The target is a galactose-binding domain from a beta-galactosidase-type protein of Timema stick insects. The site lies across several strands, their connecting loops and a short helical stretch, where exposed aromatic and aliphatic side chains mix with polar ones.

Target sequence: MYRVTVDVSSPHDTFLDMSSWGKGNVFVNGFNVGRYFPAAGPAKTLYIPAPLLNAGTNEILVFELFTPASQLVFRETPILG

The binder is an antibody Fv, starting from these chains: VH: QVQLVQSGAEVKKPGSSVKVSCKASGGNFRSYEISWVRQAPGQGLEWMGSIFVYSGTTNYAQKFQGRVTITADESTSTAYMELSSLRSEDTAVYYCARLLLSNDNHWGQGTLVTVSS VL: DIQMTQSPSSVSASVGDRVTITCRASQGISMVLNWYQQKPGKAPKLLIYAADTLNSGVPSRFSGSGSGTDFTLTISSLQPEDFATYYCQQLDDLYTFGQGTKVEIK

Folding the sequences together gives this model.
Amino acid sequence: MYRVTVDVSSPHDTFLDMSSWGKGNVFVNGFNVGRYFPAAGPAKTLYIPAPLLNAGTNEILVFELFTPASQLVFRETPILG
Amino acid sequence: QVQLVQSGAEVKKPGSSVKVSCKASGGNFRSYEISWVRQAPGQGLEWMGSIFVYSGTTNYAQKFQGRVTITADESTSTAYMELSSLRSEDTAVYYCARLLLSNDNHWGQGTLVTVSS
Amino acid sequence: DIQMTQSPSSVSASVGDRVTITCRASQGISMVLNWYQQKPGKAPKLLIYAADTLNSGVPSRFSGSGSGTDFTLTISSLQPEDFATYYCQQLDDLYTFGQGTKVEIK
Repeated sequence: MYRVTVDVSSPHDTFLDMSSWGKGNVFVNGFNVGRYFPAAGPAKTLYIPAPLLNAGTNEILVFELFTPASQLVFRETPILG
Repeated sequence: QVQLVQSGAEVKKPGSSVKVSCKASGGNFRSYEISWVRQAPGQGLEWMGSIFVYSGTTNYAQKFQGRVTITADESTSTAYMELSSLRSEDTAVYYCARLLLSNDNHWGQGTLVTVSS
Repeated sequence: DIQMTQSPSSVSASVGDRVTITCRASQGISMVLNWYQQKPGKAPKLLIYAADTLNSGVPSRFSGSGSGTDFTLTISSLQPEDFATYYCQQLDDLYTFGQGTKVEIK
């Protein structure tokens, strides 16, 4: 389990870039935002709706089965392919 | 502090429907996922389904697919669970809850629904 | 749906005893598991989230462990107020509860 704390000043719809991660599941502030497996499909990001984010501190839990990345990266758009 | 307050107990006949309400306060209702969990007398907890308020997206346990409808009304900060074609084995306490993988976990007080002829 | 199997179904123990409750998932769920305590006539109360993280205000005699399919809730020194039914819940794919374990004080 990987725990990441992130400060967000103004929550907006965002995408969590999982392209460097293996396979697993992500929780944002305890919400299940979905499973990721970038090697298996075109989708490389997980959508995080603005309502699931706090202004201020946010907790992200990543349950990685294979190969973790060194960073979590947020994007304004999805990454496909 | 988030609070979930449910409607009162109901007595229903077999074949009818029941709609239980769950009013939220103390937080941002649009950010909630509201689950419904029931518990028959002397039995364990049974998850029925949930709704993400901001999108209206619902998920249902396979056992209840086709009989349960979960809705939310942002203007009143209220979620609803409607169970149709009631049977005596649907007699239970029905809870609404926020079930998160975090400290932020809240339960309503429960609503007893009794189904009898 | 993911099945959650608890054991034992009930346990009778004395104040001060160590009590261990187990929960098994029908497939791997990482550490995506909560533990709840429910007293008669009350809604469940969260004890532990993410398998091993103690909820605020919960006494330190409660602890959780496990990953994958096998999980354990431990009460290190049972107190009279711990008479309750305990449930595990997976949150990996939908939300499924174990059938419960009733703890009775002798």

Numbering runs sequentially along each chain, and binder residues are marked heavy or light. All structures and effects here are a structural model's predictions, unverified by experiment. Each variant is compared with the parent sequence, the best design up to that point.

What do heavy S31G and light V32I do together? The serine rests on target P51, and the valine on target F27 and F63. The pair is expected to enhance affinity. Light I32 also reaches target N25, while heavy G31 only grazes target P51 and L52. Elsewhere, heavy R30 settles on target P51 and light T53 hydrogen-bonds to target R3. Isoleucine may fill the space beside the aromatic rings better, though neither edit is tested alone. Both enter the parent sequence.

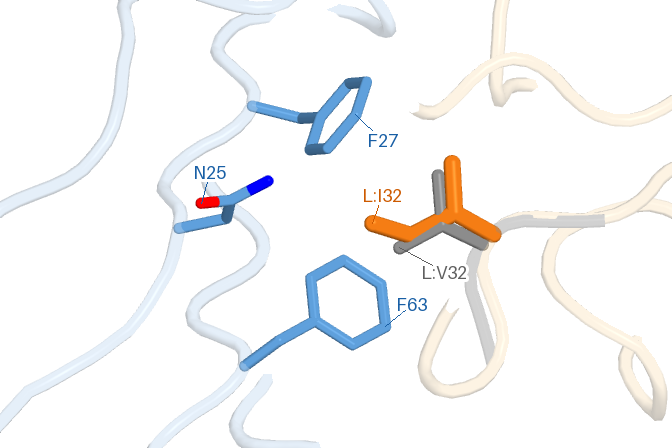
Light V32I beside target N25, F27 and F63, with the old side chain gray, the new one orange and target residues blue. In every panel, a dashed line is a polar contact in that particular model; the discussion ignores those that don't recur across predictions.

How does the design fare with heavy Y54F and light M31Y? The tyrosine in CDR-H2 lies against target P49, P51 and L52, and the methionine in CDR-L1 against target F63. Predicted binding is weaker. Heavy F54 keeps the prolines but leaves target L52, and light Y31 still meets target F63. These small differences do not clearly explain the result.

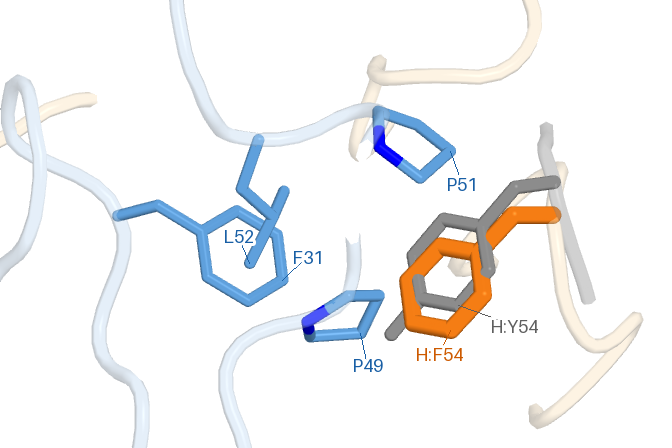
Heavy Y54F with target F31, P49, P51 and L52.

What follows from heavy G31K, Y54V and L101T with light A50M? Heavy G31 skims target P51 and L52, heavy Y54 covers those and P49, and light A50 brushes target M1 and L61. Heavy L101 sits against target F27, G30 and F63, with a backbone-to-backbone hydrogen bond to G30. This variant is predicted to bind far worse. No reliable pose emerges. Shortening two packing side chains while enlarging two small ones could spoil the fit in several places.

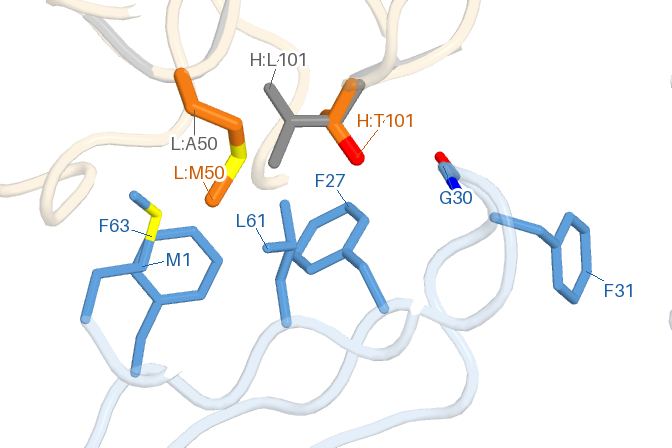
Heavy L101T and light A50M laid onto the parent's pose, near target M1, F27, G30, F31, L61 and F63.

What is the effect of light A50F and D92W? The alanine lies at the fringe of target M1 and L61, while the aspartate hydrogen-bonds to target N25 and forms a salt bridge with target R35. The modelled interaction gets much weaker, and the binder's placement becomes uncertain. Tryptophan cannot supply the charge that pairs with arginine, and either new ring may be too bulky.

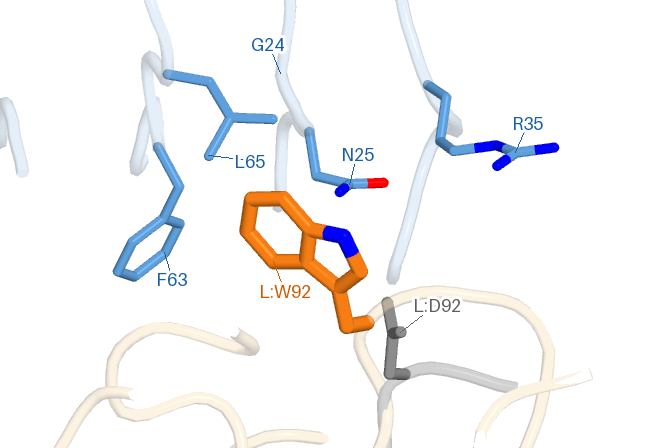
Light D92W with target N25, R35, F63 and L65.

Where do light Y49R and A50G lead? The framework tyrosine lightly touches target R3 and E59, and the alanine just reaches target M1 and L61. These edits are expected to reduce affinity. Light R49 forms a salt bridge with target E59 but also approaches the positive R3, and light G50 has no lasting contact. Light T53 loses its bond to target R3, while heavy N28 gains one to the backbone of target P51. Repulsion between the arginines may offset the new ion pair.

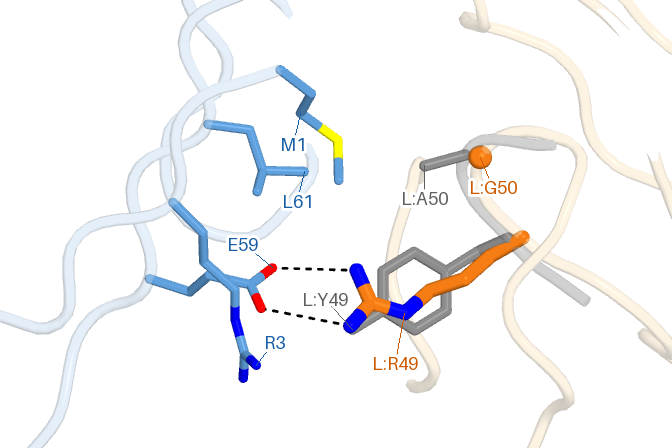
Light Y49R and A50G among target M1, R3, E59 and L61.

What about heavy N103S and N105D with light T53I and Y95F? Of the old residues, only light T53 steadily engages the target, through its hydrogen bond to R3. The variant is expected to be a stronger binder. Light I53 now lies against target M1, and the other edited positions still make no steady contact. A nonpolar partner plausibly suits the methionine, but indirect effects of the other edits could matter too. All four are carried forward.

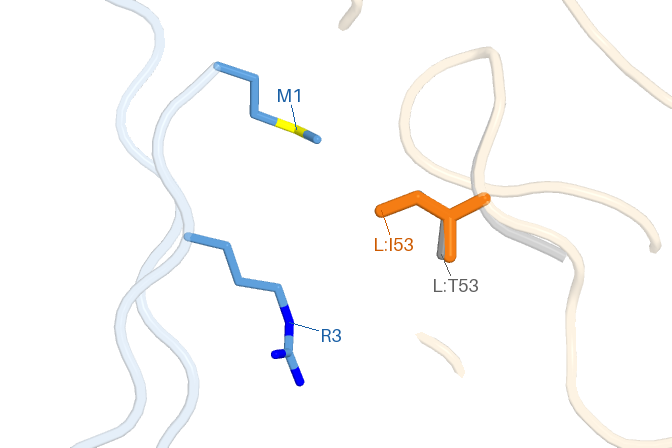
Light T53I next to target M1 and R3.

How do heavy N28S, G31D and L100E combine with light M31W? Heavy N28 and G31 both graze target P51, with G31 also near L52. Heavy L100 rests on target G30 and F31, and light M31 on target F63. Predicted binding is far weaker, with no dependable pose. Placing carboxylates against nonpolar surface is probably costly, and the tryptophan may add crowding.

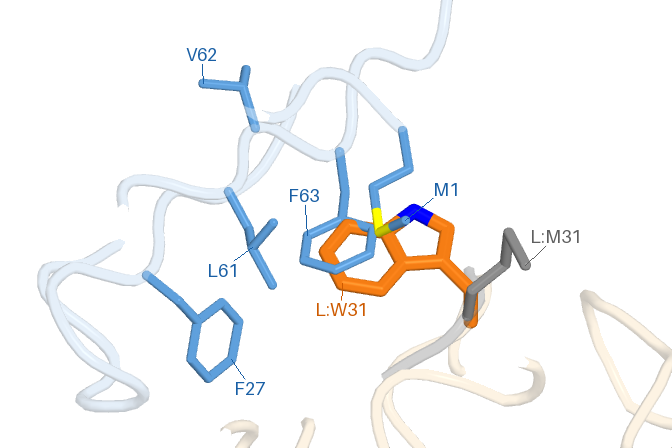
Light M31W superimposed on the parent's pose, with target M1, F27, L61, V62 and F63.

What happens with heavy G31E and light L91F? The glycine has only glancing contact with target P51 and L52, as does the leucine with target F27 and N32. The pair is expected to reduce affinity sharply. The model finds no convincing arrangement for the complex. Light contact need not mean spare room, and either larger side chain may obstruct the approach.

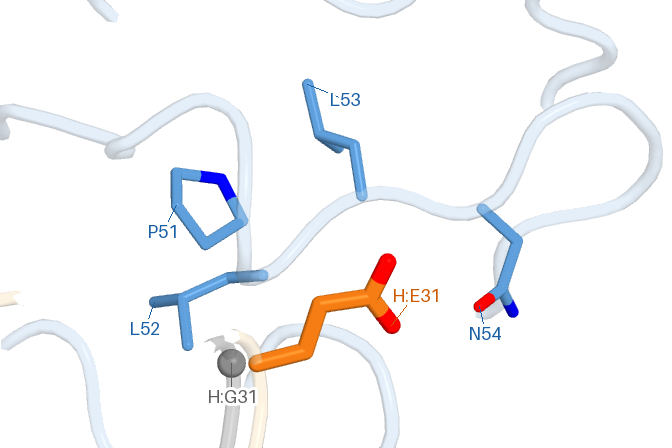
Heavy G31E placed on the parent's pose, beside target P51, L52, L53 and N54.

What comes of heavy Y54E and light I32W? Here the tyrosine lies over target P49 and P51, and the isoleucine fits against target N25, F27 and F63. The design is predicted to bind much worse, and its pose is unresolved. Glutamate offers the prolines less nonpolar surface, while tryptophan probably overfills the isoleucine's space.

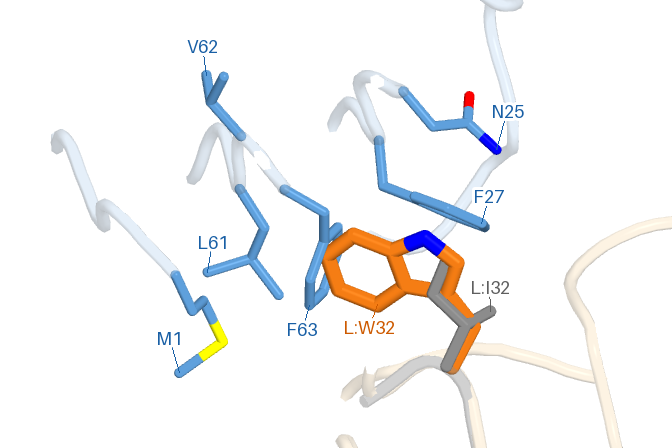
Light I32W overlaid on the parent's pose, near target N25, F27, L61 and F63.

How does the interface respond to heavy F52L, L101F and S102G with light Y49L? Heavy F52 meets target F31, and heavy L101 nestles among target F27, G30, L61 and F63. Heavy S102 skirts target N29, G30 and E59, and light Y49 also brushes E59. The modelled interaction gets far weaker. Heavy F101 keeps the backbone bond to target G30 but no longer packs against G30 or L61. Heavy L52 leaves target F31 and just reaches target L52, heavy G102 grazes target E59 and L61, and light L49 disengages. Poorer packing around CDR-H3 is a likely contributor.

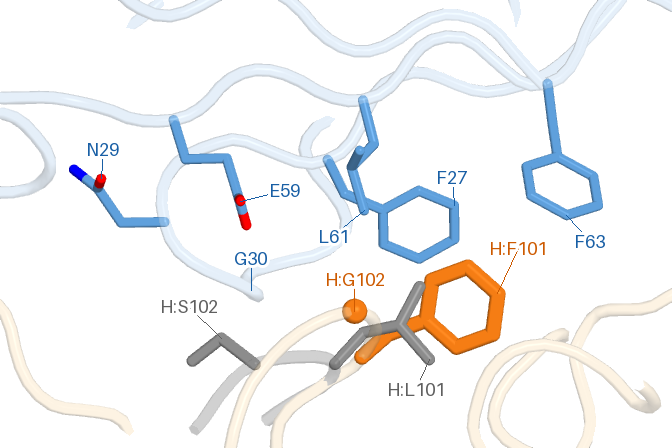
Heavy L101F and S102G with target F27, N29, G30, E59, L61 and F63.

What do heavy G31S and light S30G bring? The glycine sits loosely by target P51 and L52, and the serine rests on target F63. The variant is expected to be a weaker binder. Heavy S31 makes only faint contact with target F31, P51 and L52, heavy R30 comes off target P51, and light G30 loses target F63. Reduced packing at both ends of the site may account for this.

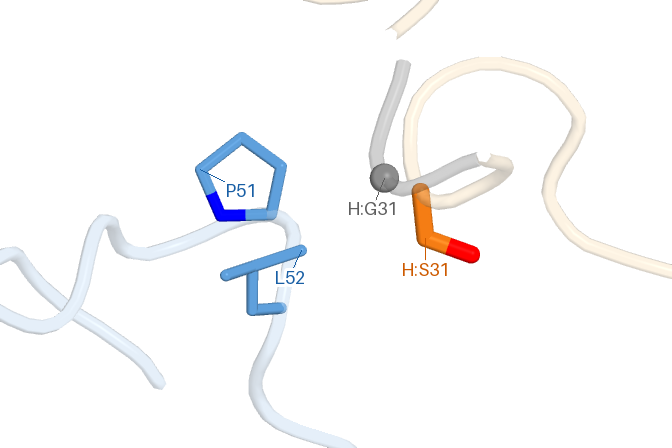
Heavy G31S beside target P51 and L52.

What if leucine and phenylalanine trade places, in heavy F52L and L100F? Both old residues touch target F31, and heavy L100 also covers target G30. Predicted binding is weaker. Heavy L52 holds on to target F31, but heavy F100 retains only target G30. The flat ring seems less able than leucine to reach both neighbours, though the other edit may share the blame.

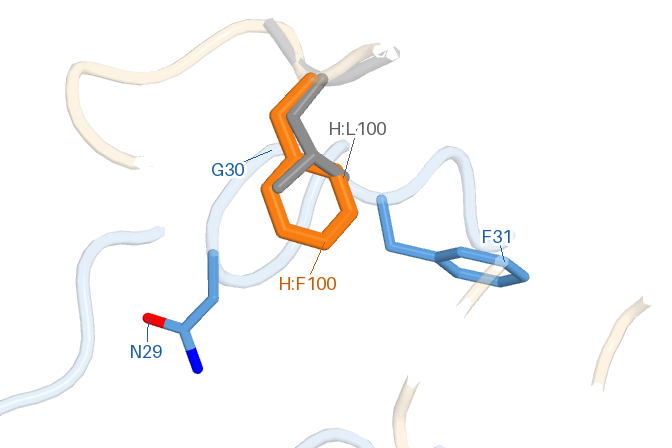
Heavy L100F with target N29, G30 and F31.

What results from heavy L100W and light D92N? The leucine spans target G30 and F31. The aspartate hydrogen-bonds to target N25, bonds through its backbone to target N32 and pairs with target R35. Together the edits are expected to reduce affinity greatly. Heavy W100 shifts to target N29 and G30, leaving F31, and light N92 makes only a backbone hydrogen bond to target R35. Losing both the salt bridge and the packing on target F31 probably explains the drop.

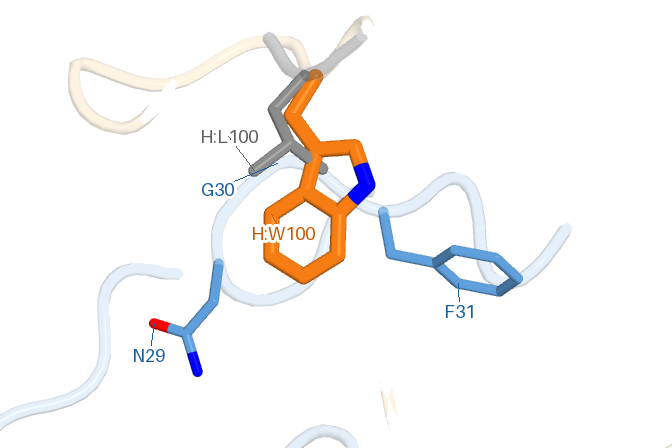
Heavy L100W near target N29, G30 and F31.

How does heavy F52L fare alongside light I32F? Heavy F52 leans on target F31, and light I32 on target N25, F27 and F63. This variant is predicted to bind worse. Both new side chains keep those partners, but heavy L101 loses target L61, light S30 loses target F63, and light D92 loses its bond to target N25. The larger ring at light 32 may push its neighbours away from the target.

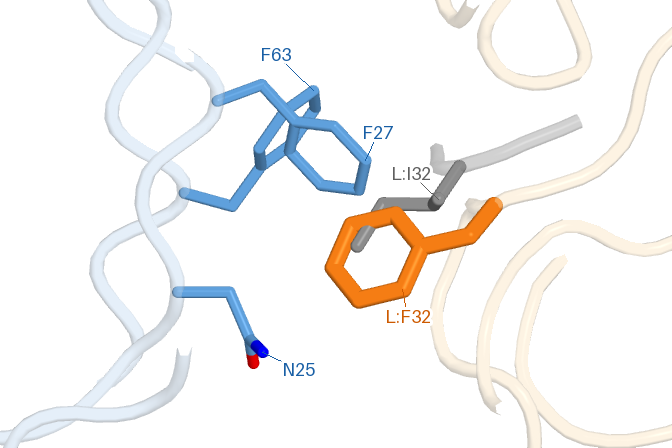
Light I32F against target N25, F27 and F63.

What is the outcome of heavy Y54L and light M31E? The tyrosine covers target P49 and P51, and the methionine touches target F63. The modelled interaction gets stronger. Both replacements keep the same partners. Heavy N28 now rests on target P51 and heavy S102 hydrogen-bonds to the backbone of target N29, although light D92 gives up its backbone bond to target N32. Leucine may let the heavy chain sit closer, while glutamate can offer its methylene groups to the ring. Their separate contributions are unknown, and both join the parent sequence.

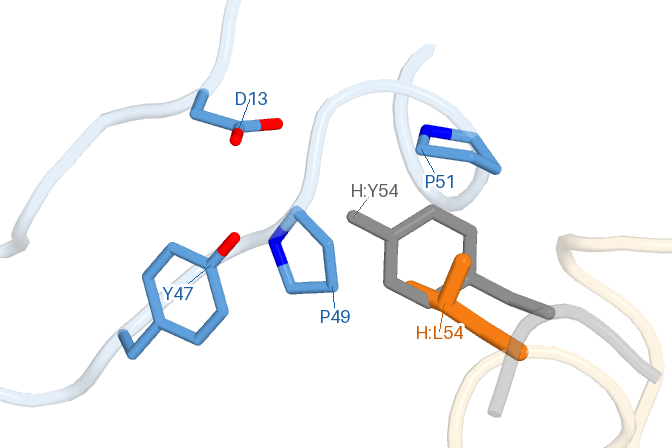
Heavy Y54L with target D13, Y47, P49 and P51.

What do heavy G31M, L54I and L100F do with light Y49Q? Heavy G31 grazes target P51 and L52, heavy L54 lies on target P49 and P51, and heavy L100 on target G30 and F31. In this parent, light Y49 hydrogen-bonds to target R3 and E59. The variant is expected to be a far weaker binder, and no trustworthy pose appears. Added bulk at heavy 31 and 100 is a plausible cause, as is losing the tyrosine's reach.

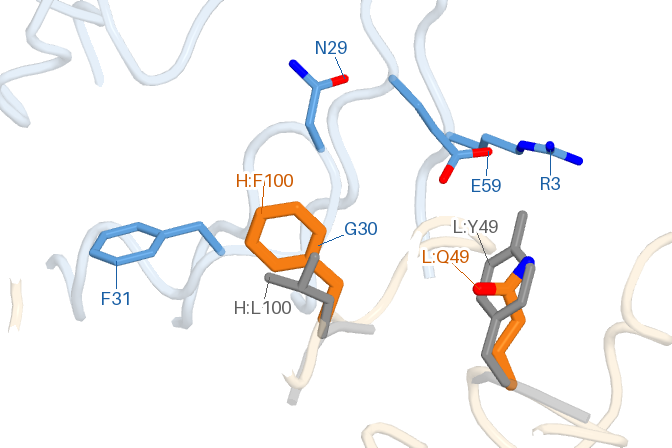
Heavy L100F and light Y49Q laid onto the parent's pose, with target R3, N29, G30, F31 and E59.

How do heavy N28S, G31S and L101I play out with light I32V? Heavy N28 rests on target P51, and heavy G31 skims P51 and L52. Heavy L101 contacts target F27, G30, L61 and F63, and light I32 shares F27 and F63. Predicted binding is much weaker. Heavy S28 loses contact, heavy I101 keeps the backbone bond to target G30 but misses L61, and light S30 leaves target F63. Light V32 keeps its partners, and heavy S31 packs more fully on target P51 and L52. Several small losses may add up, though the contacts do not fully explain so large a drop.

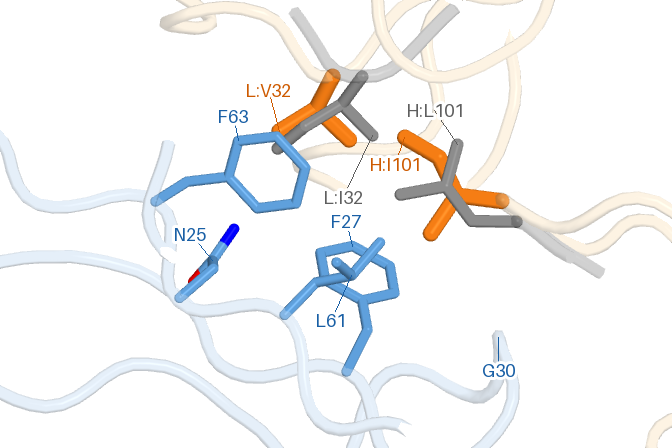
Heavy L101I and light I32V among target N25, F27, G30, L61 and F63.

The best design carries heavy S31G, Y54L, N103S and N105D with light M31E, V32I, T53I and Y95F. It is predicted to bind far better than the starting design, and its interface is modelled with confidence.

Final sequences: VH: QVQLVQSGAEVKKPGSSVKVSCKASGGNFRGYEISWVRQAPGQGLEWMGSIFVLSGTTNYAQKFQGRVTITADESTSTAYMELSSLRSEDTAVYYCARLLLSSDDHWGQGTLVTVSS VL: DIQMTQSPSSVSASVGDRVTITCRASQGISEILNWYQQKPGKAPKLLIYAADILNSGVPSRFSGSGSGTDFTLTISSLQPEDFATYYCQQLDDLFTFGQGTKVEIK

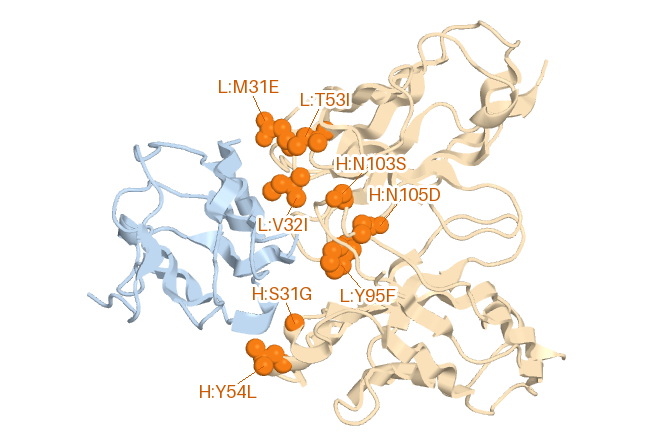
The whole final complex, with the target pale blue, the binder pale orange and side chains that differ from the start as orange spheres.

For this target, the predictions favor medium-sized aliphatic side chains against the exposed aromatic surface, bearing in mind that every variant combines edits. Leucines at heavy 100 and 101 cover target G30, F31, F27, L61 and F63, with heavy 101 also bonding to the G30 backbone. Isoleucine at light 32 meets target F27 and F63, flanked by light S30 and E31, and heavy F52 supports target F31. At the edges, the favored design has leucine at heavy 54 on target P49 and P51, heavy N28 and R30 on P51, glycine at heavy 31, and isoleucine at light 53 on target M1. Its polar anchors are light D92 with target R35, light Y49 with target R3 and E59, and heavy S102 with the backbone of target N29.

The predictions disfavor variants that put aromatic rings at heavy 100 or 101 or light 31 or 32, enlarge heavy 31 or light 50 or 91, or use beta-branched residues at heavy 54 or 101. They also weigh against replacing heavy F52 with leucine, removing the charge of light D92, bringing a positive charge near target R3, or placing a carboxylate at heavy 54 or 100.